Mutating a minibinder against vipericidin

The starting design was an 80-residue minibinder that laid its second helix across a sheet of the target, vipericidin from Anolis, and paired its single strand with the sheet's edge. All structures and binding outcomes here are predictions, with no measurements behind them.

Target sequence: MERCWVSLLLLGSVSANVFLRDTPPLSYNKAQVAVVKQFNIEATPPNLYRLVSADPVPKWNPTSSDFQSFPLKIKETVCHGDPEKIKVDKCAFKANGITQTCTAGYQYKGGNPPKAQTFILCKKVK

Starting design: SLRERLRRLIRRYARRHSPEVARIFERLIEAFFERFGDDEDDDDDEEEFTLAARSSDGNPDARELARELRELLRRVARRQ

Folding the sequences together gives this model.
Amino acid sequence: MERCWVSLLLLGSVSANVFLRDTPPLSYNKAQVAVVKQFNIEATPPNLYRLVSADPVPKWNPTSSDFQSFPLKIKETVCHGDPEKIKVDKCAFKANGITQTCTAGYQYKGGNPPKAQTFILCKKVK
Amino acid sequence: SLRERLRRLIRRYARRHSPEVARIFERLIEAFFERFGDDEDDDDDEEEFTLAARSSDGNPDARELARELRELLRRVARRQ
Repeated sequence: MERCWVSLLLLGSVSANVFLRDTPPLSYNKAQVAVVKQFNIEATPPNLYRLVSADPVPKWNPTSSDFQSFPLKIKETVCHGDPEKIKVDKCAFKANGITQTCTAGYQYKGGNPPKAQTFILCKKVK
Repeated sequence: SLRERLRRLIRRYARRHSPEVARIFERLIEAFFERFGDDEDDDDDEEEFTLAARSSDGNPDARELARELRELLRRVARRQ
């Protein structure tokens, strides 16, 4: 019957969720996206945050085993909902939205499959 | 100093977890205060820090330690 198609769609949904998550090693841009998404997941804000600015890091090395930290600024958007499903880079900033200053971190762990850790520490401005 | 108290608290609590992860959090906190200033004498009620960590393989250890350290940061920031 058609039940194998339904099963494939369910497996496809699971695979799509895994596929949408960036796999290490992460470029600097991908690390920025990852830590902002991580902030939204952990802080569970009513309005999702989006990157405002991050300084360039010319010596970023996606496969370095050394801890690499970088500053960034994030701000509330008008978007609500699941940070796993919403791409906040399309969200408009909320007027008078809360801004936070952050230091993020990245460390590549290597291995097969390759592994990495991401870190973020933020504080509200004001 | 707030930085020194944070270092001691991180080392004391992280001893039960991982010296490597504790060292990473120490570096992250130091980088934050070096960049954004030290509020060691500030008594205002702005204690809301968000500290998060994640392993790409889904291992919860770093995330759980980050949550525990977030609570300690809030206590230290309030006890000025």

The binder's helix presented Ile24, Phe25, Leu28 and Phe32 to a largely nonpolar target surface around Phe67, Thr103, Phe119 and Leu121. Along its strand, Thr50, Ala52 and Arg54 made backbone hydrogen bonds with the target's Cys122, Ile120 and Thr118. This was the initial working design, and each step mutated the working design of the moment.

The first step put isoleucine in place of Leu28, which touched the target's Phe67, Thr103, Ala104, Phe119 and Leu121. The mutation was predicted to be highly detrimental. No reliable binding arrangement emerged, suggesting that branching close to the backbone fits poorly here, even with size and hydrophobicity unchanged.

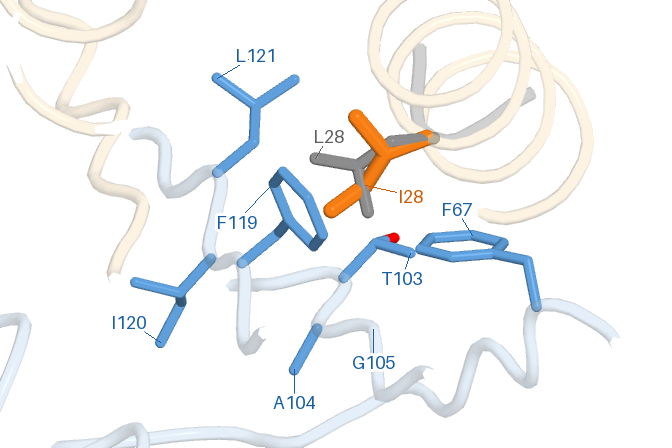
Isoleucine (orange) in place of Leu28 (gray), with target residues including Phe67, Thr103 and Phe119 in blue. Only one of the repeated predictions is pictured each time, with dashes for its possible hydrogen bonds; the text goes by what most predictions agree on, which may be fewer bonds.

Next came valine in place of Glu47, a loop residue with no lasting target contact. The variant was a better predicted binder and became the working design. Valine rested against the target's Lys123, probably using the hydrocarbon portion of that side chain.

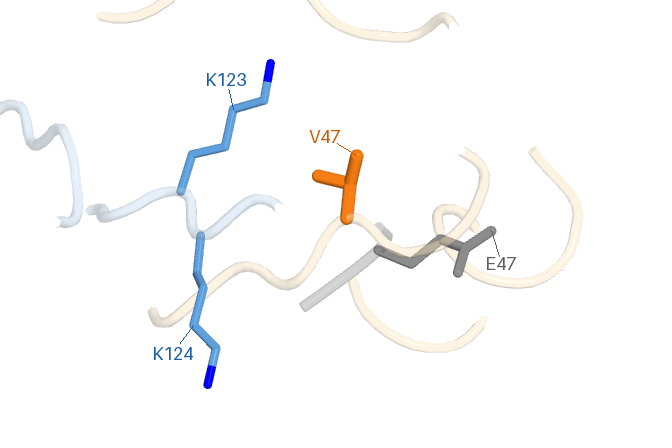
Valine in place of Glu47, with target Lys123 and Lys124.

Phenylalanine was tried in place of Leu51, a strand residue against the target's Leu121. This left a weaker predicted binder. The ring reached target Phe119 as well, but the binder shifted, its Phe25 leaving that residue and its Phe32 leaving target Leu121. The added bulk may have displaced the helix.

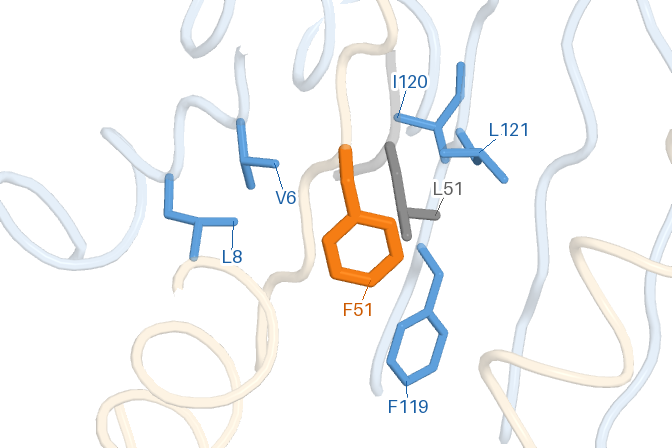
Phenylalanine in place of Leu51, with target Phe119, Ile120 and Leu121.

The following step combined glutamate in place of Arg35, tyrosine in place of Phe36 and valine in place of Ala53. On the target, the arginine had touched Pro71 and paired with Asp55, the phenylalanine had met Thr101 and Cys102, and the alanine Phe119. The variant was computed to bind more strongly, and all three were kept. The Asp55 salt bridge disappeared, but each position retained its packing, and tyrosine added a hydrogen bond to the target's Cys102 backbone. That bond may have helped, though no mutation was tested alone.

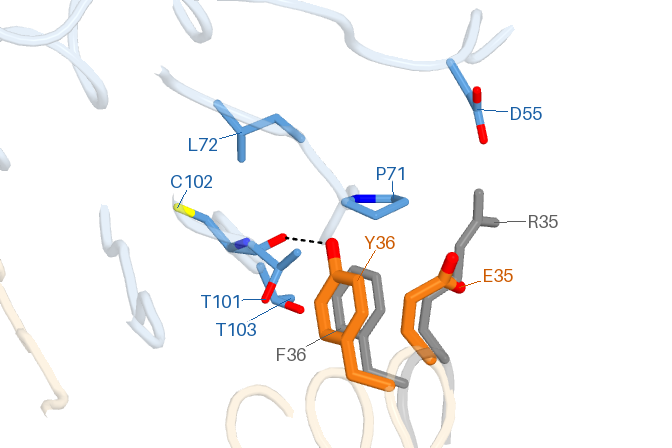
Tyrosine in place of Phe36 and glutamate in place of Arg35, with target Asp55, Pro71 and Cys102.

Phenylalanine then went in place of Ala52, which lay against Gln38 and Glu42 on a target helix. The predicted binding fell below that of the working design. The ring added contacts with target Phe39, Ala43 and Ile120, but the binder's Thr50 and Arg70 lost packing on that helix, perhaps through crowding.

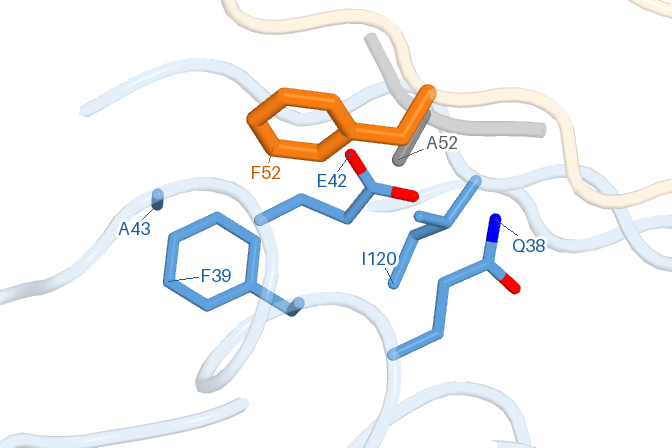
Phenylalanine in place of Ala52, with target Gln38, Phe39 and Glu42.

Lysine in place of Thr50 altered a strand residue touching the target's Phe39, Glu42 and Ala43. The modelled binding was far inferior. Lysine kept the backbone pairing, but the binder moved and its Arg70 lost the salt bridge to target Glu42. A long, charged side chain seemingly fitted badly beside the target helix.

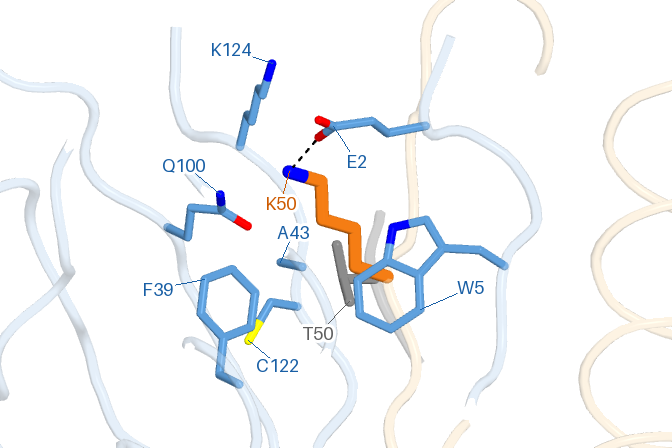
Lysine in place of Thr50, with target Phe39, Ala43 and Cys122.

Another step joined histidine in place of Phe32, arginine in place of Glu35 and phenylalanine in place of Arg54. Phe32 had covered the target's Cys102, Thr103, Leu121 and Lys123, while the others touched its Pro71 and Gln38. The predicted effect was severely detrimental. In a shifted complex, histidine hydrogen-bonded to target Thr103 but covered less of the patch. Polarity at this nonpolar site was one possible cause.

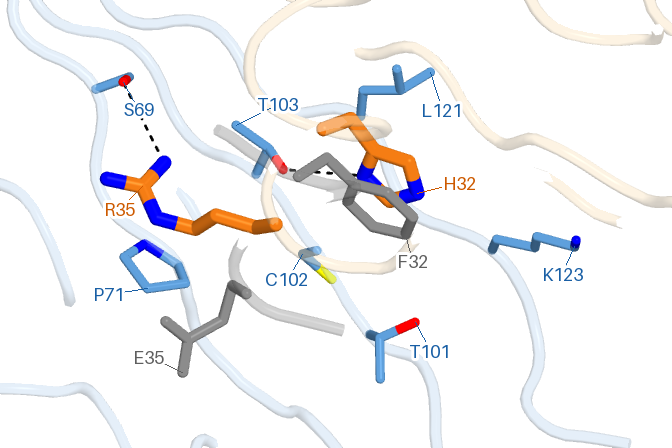
Histidine in place of Phe32 and arginine in place of Glu35, with target Pro71, Thr103 and Leu121.

Leucine in place of Phe32, on that same patch, came with glutamate in place of Val47, which touched target Lys123, and alanine in place of Ser55, which hydrogen-bonded to target Gln117. The variant was a much worse predicted binder. The binder moved, positions 32 and 47 both lost the lysine, and alanine could not replace serine's hydrogen bond. Any of these losses could have contributed.

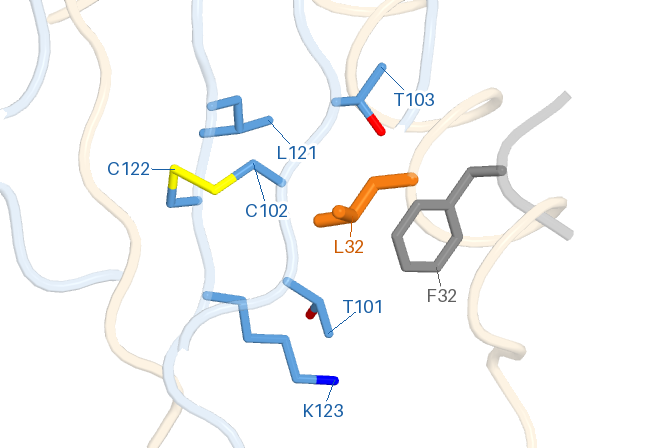
Leucine in place of Phe32, with target Thr103, Leu121 and Lys123.

Then came leucine in place of Ile24, arginine in place of Glu35 and leucine in place of Arg54. The isoleucine had contacted the target's Phe67 and Phe119, and the others its Pro71 and Gln38. These mutations left the binder far weaker in prediction. It could not be placed reliably, so contacts offered no explanation.

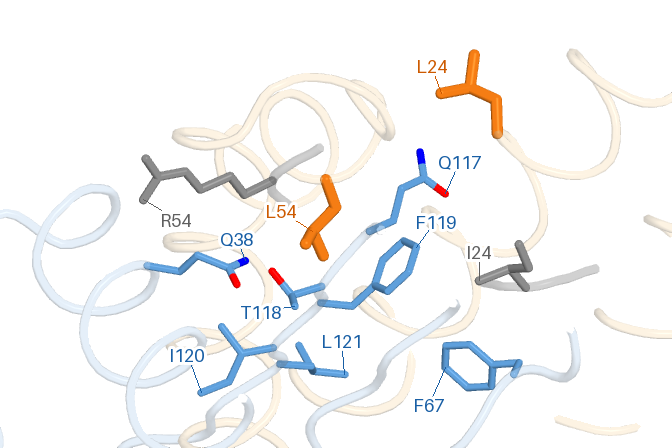
Leucines in place of Ile24 and Arg54, overlaid on the earlier design's pose, with target Gln38, Phe67 and Phe119.

Glutamate was put in place of Leu28, then nestled among the target's Phe67, Thr103 and Phe119. The variant was expected to bind far less strongly. No dependable complex was found. Burying a charge beside aromatic rings is costly, and together with the isoleucine result, this suggested that both shape and hydrophobicity mattered.

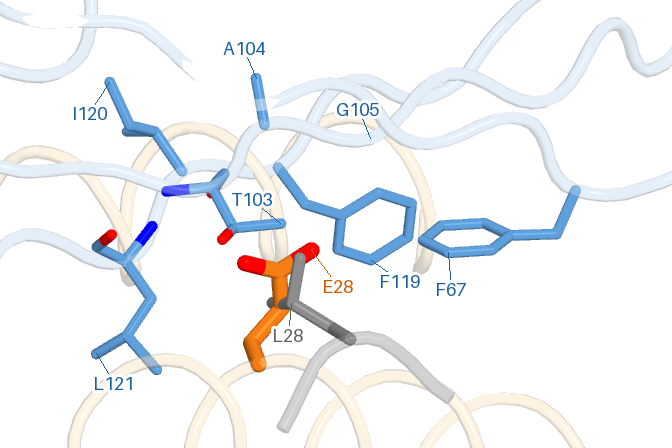
Glutamate in place of Leu28, overlaid on the earlier design's pose, with target Phe67, Thr103 and Phe119.

The next step used arginine in place of Phe25, histidine in place of Arg27 and threonine in place of Ser55, whose respective target partners were Phe119, Phe67 and Gln117. Predicted binding fell far below that of the working design. The binder's position was uncertain. A charge on the helix's nonpolar face was a plausible but unproven cause.

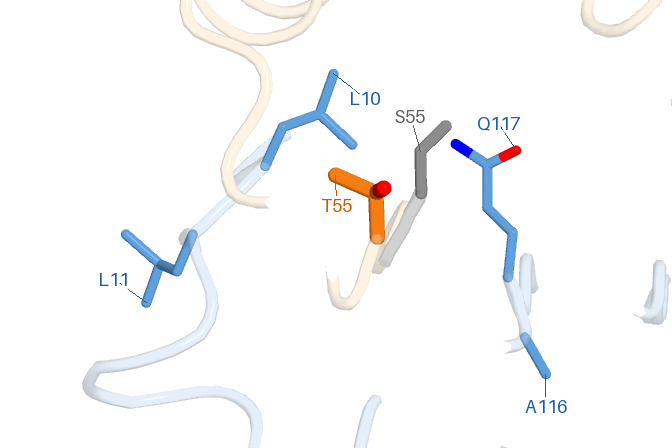
Threonine in place of Ser55, with target Ala116 and Gln117.

Valine went in place of Phe49, a strand residue lying on the target's Leu121 and Lys123. Computed binding was greatly inferior. Valine only grazed those residues, presumably because it lacked the ring's reach.

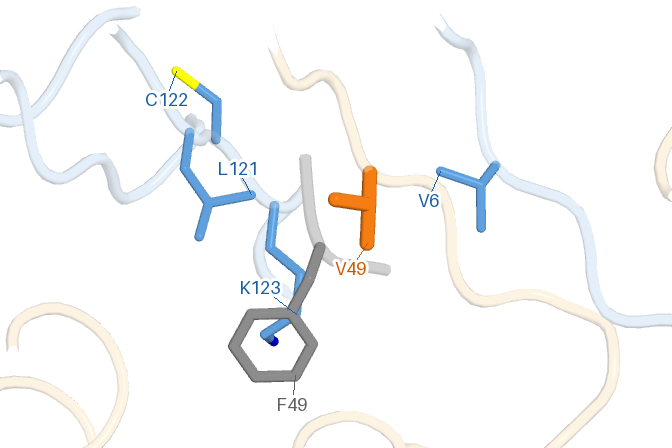
Valine in place of Phe49, with target Leu121, Cys122 and Lys123.

Leucine in place of Glu20, then without a stable partner, accompanied lysine in place of Arg27 and valine in place of Ser55, which hydrogen-bonded to the target's Phe67 backbone and Gln117, respectively. The combination was predicted to be very harmful. Both bonds vanished, and the binder shifted, unpairing its Arg54 from target Thr118. That end of the strand may have loosened.

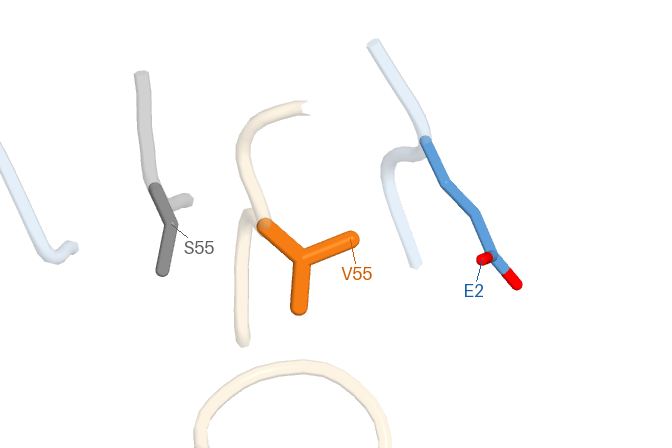
Valine in place of Ser55, with target Glu2 and the old binder overlaid on the new pose.

Isoleucine in place of Glu35, aspartate in place of Glu46 and tyrosine in place of Glu48 followed. Glu35 touched target Pro71, Glu46 brushed target Lys126, and Glu48 held target Lys124 through backbone pairing and a salt bridge. The variant was a far poorer predicted binder. The complex shifted, and tyrosine lay against Lys124 with neither polar link, a loss that new packing elsewhere apparently could not offset.

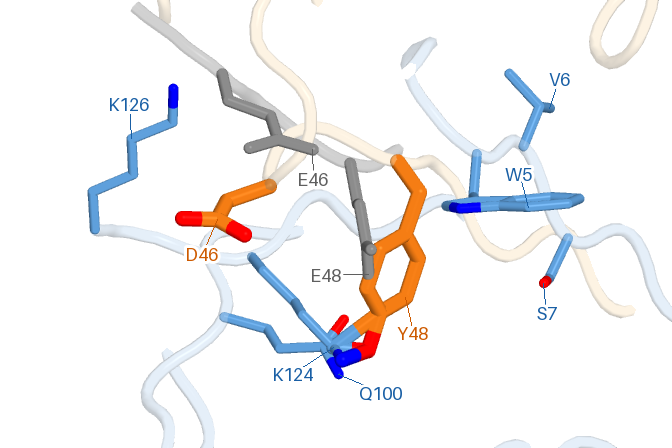
Tyrosine in place of Glu48 and aspartate in place of Glu46, with target Lys124 and Lys126.

Aspartate in place of Glu35 was combined with arginines in place of Glu48 and Leu73. The glutamates contacted the target's Pro71 and Lys124, while the leucine skimmed its Leu121. This left a much weaker predicted binder. In the shifted complex, Asp35 gained a hydrogen bond to target Thr103, but Arg48 lost target Lys124 and Arg73 found no steady partner. Repulsion between Arg48 and the lysine may have contributed.

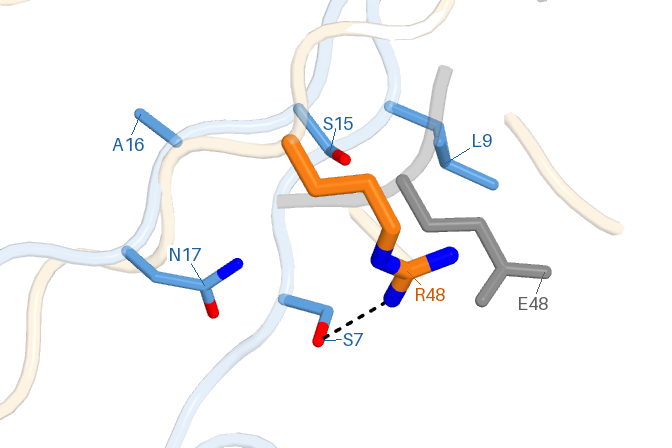
Arginine in place of Glu48, with target Ser15, Ala16 and Asn17 and the old binder overlaid on the new pose.

Tyrosine was tried in place of Phe49, the ring on the target's Leu121 and Lys123. The variant was predicted to bind more strongly and became the working design. Tyrosine kept only the Lys123 contact, while the binder's Ala52 gained a backbone hydrogen bond to target Gln38. Given the valine result, a ring against the lysine seemed valuable, though the contacts did not clearly explain the hydroxyl's benefit.

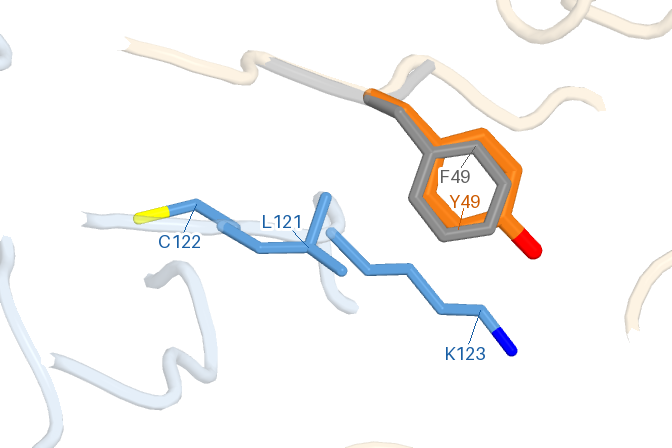
Tyrosine in place of Phe49, with target Leu121, Cys122 and Lys123.

On this background, phenylalanine again went in place of Ala52, still against the target's Gln38 and Glu42. Expected binding fell below that of the working design. The ring reached target Phe39 and Ala43, but the binder's Thr50 and Arg70 lost target Glu42, salt bridge included, again suggesting crowding.

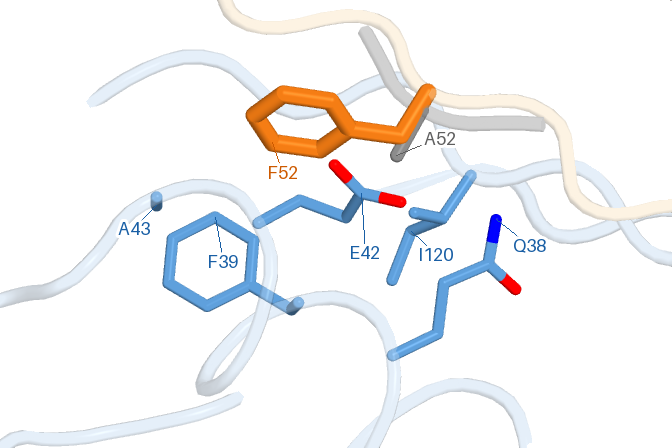
Phenylalanine in place of Ala52, with target Phe39, Glu42 and Ala43.

The best design overall carried Glu35, Tyr36, Val47, Tyr49 and Val53, and was predicted to bind far better than the start.

Final design: SLRERLRRLIRRYARRHSPEVARIFERLIEAFFEEYGDDEDDDDDEVEYTLAVRSSDGNPDARELARELRELLRRVARRQ

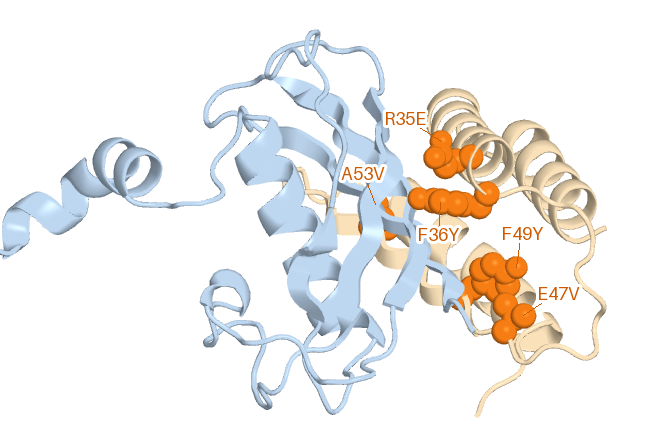
The final complex, with the target pale blue, the binder pale orange and side chains differing from the start as orange spheres.

For this target, the predictions favor a nonpolar helix face of Ile24, Phe25, Leu28 and Phe32 over the target's Phe67, Thr103, Phe119 and Leu121, with the clearest evidence for leucine at 28. They favor binder Val47 and an aromatic residue at 49, preferably tyrosine, against target Lys123, and compact Thr50 and Ala52 beside the target helix, leaving binder Arg70 paired with target Glu42. Support for binder Glu35, Tyr36 and Val53, and for Glu48 and Ser55 facing target Lys124 and Gln117, came only from combined mutations. In the binder, the predictions argue against isoleucine or glutamate at 28, a short side chain at 49, lysine at 50, and bulky rings at 51 or 52, where new contacts came at the expense of existing ones.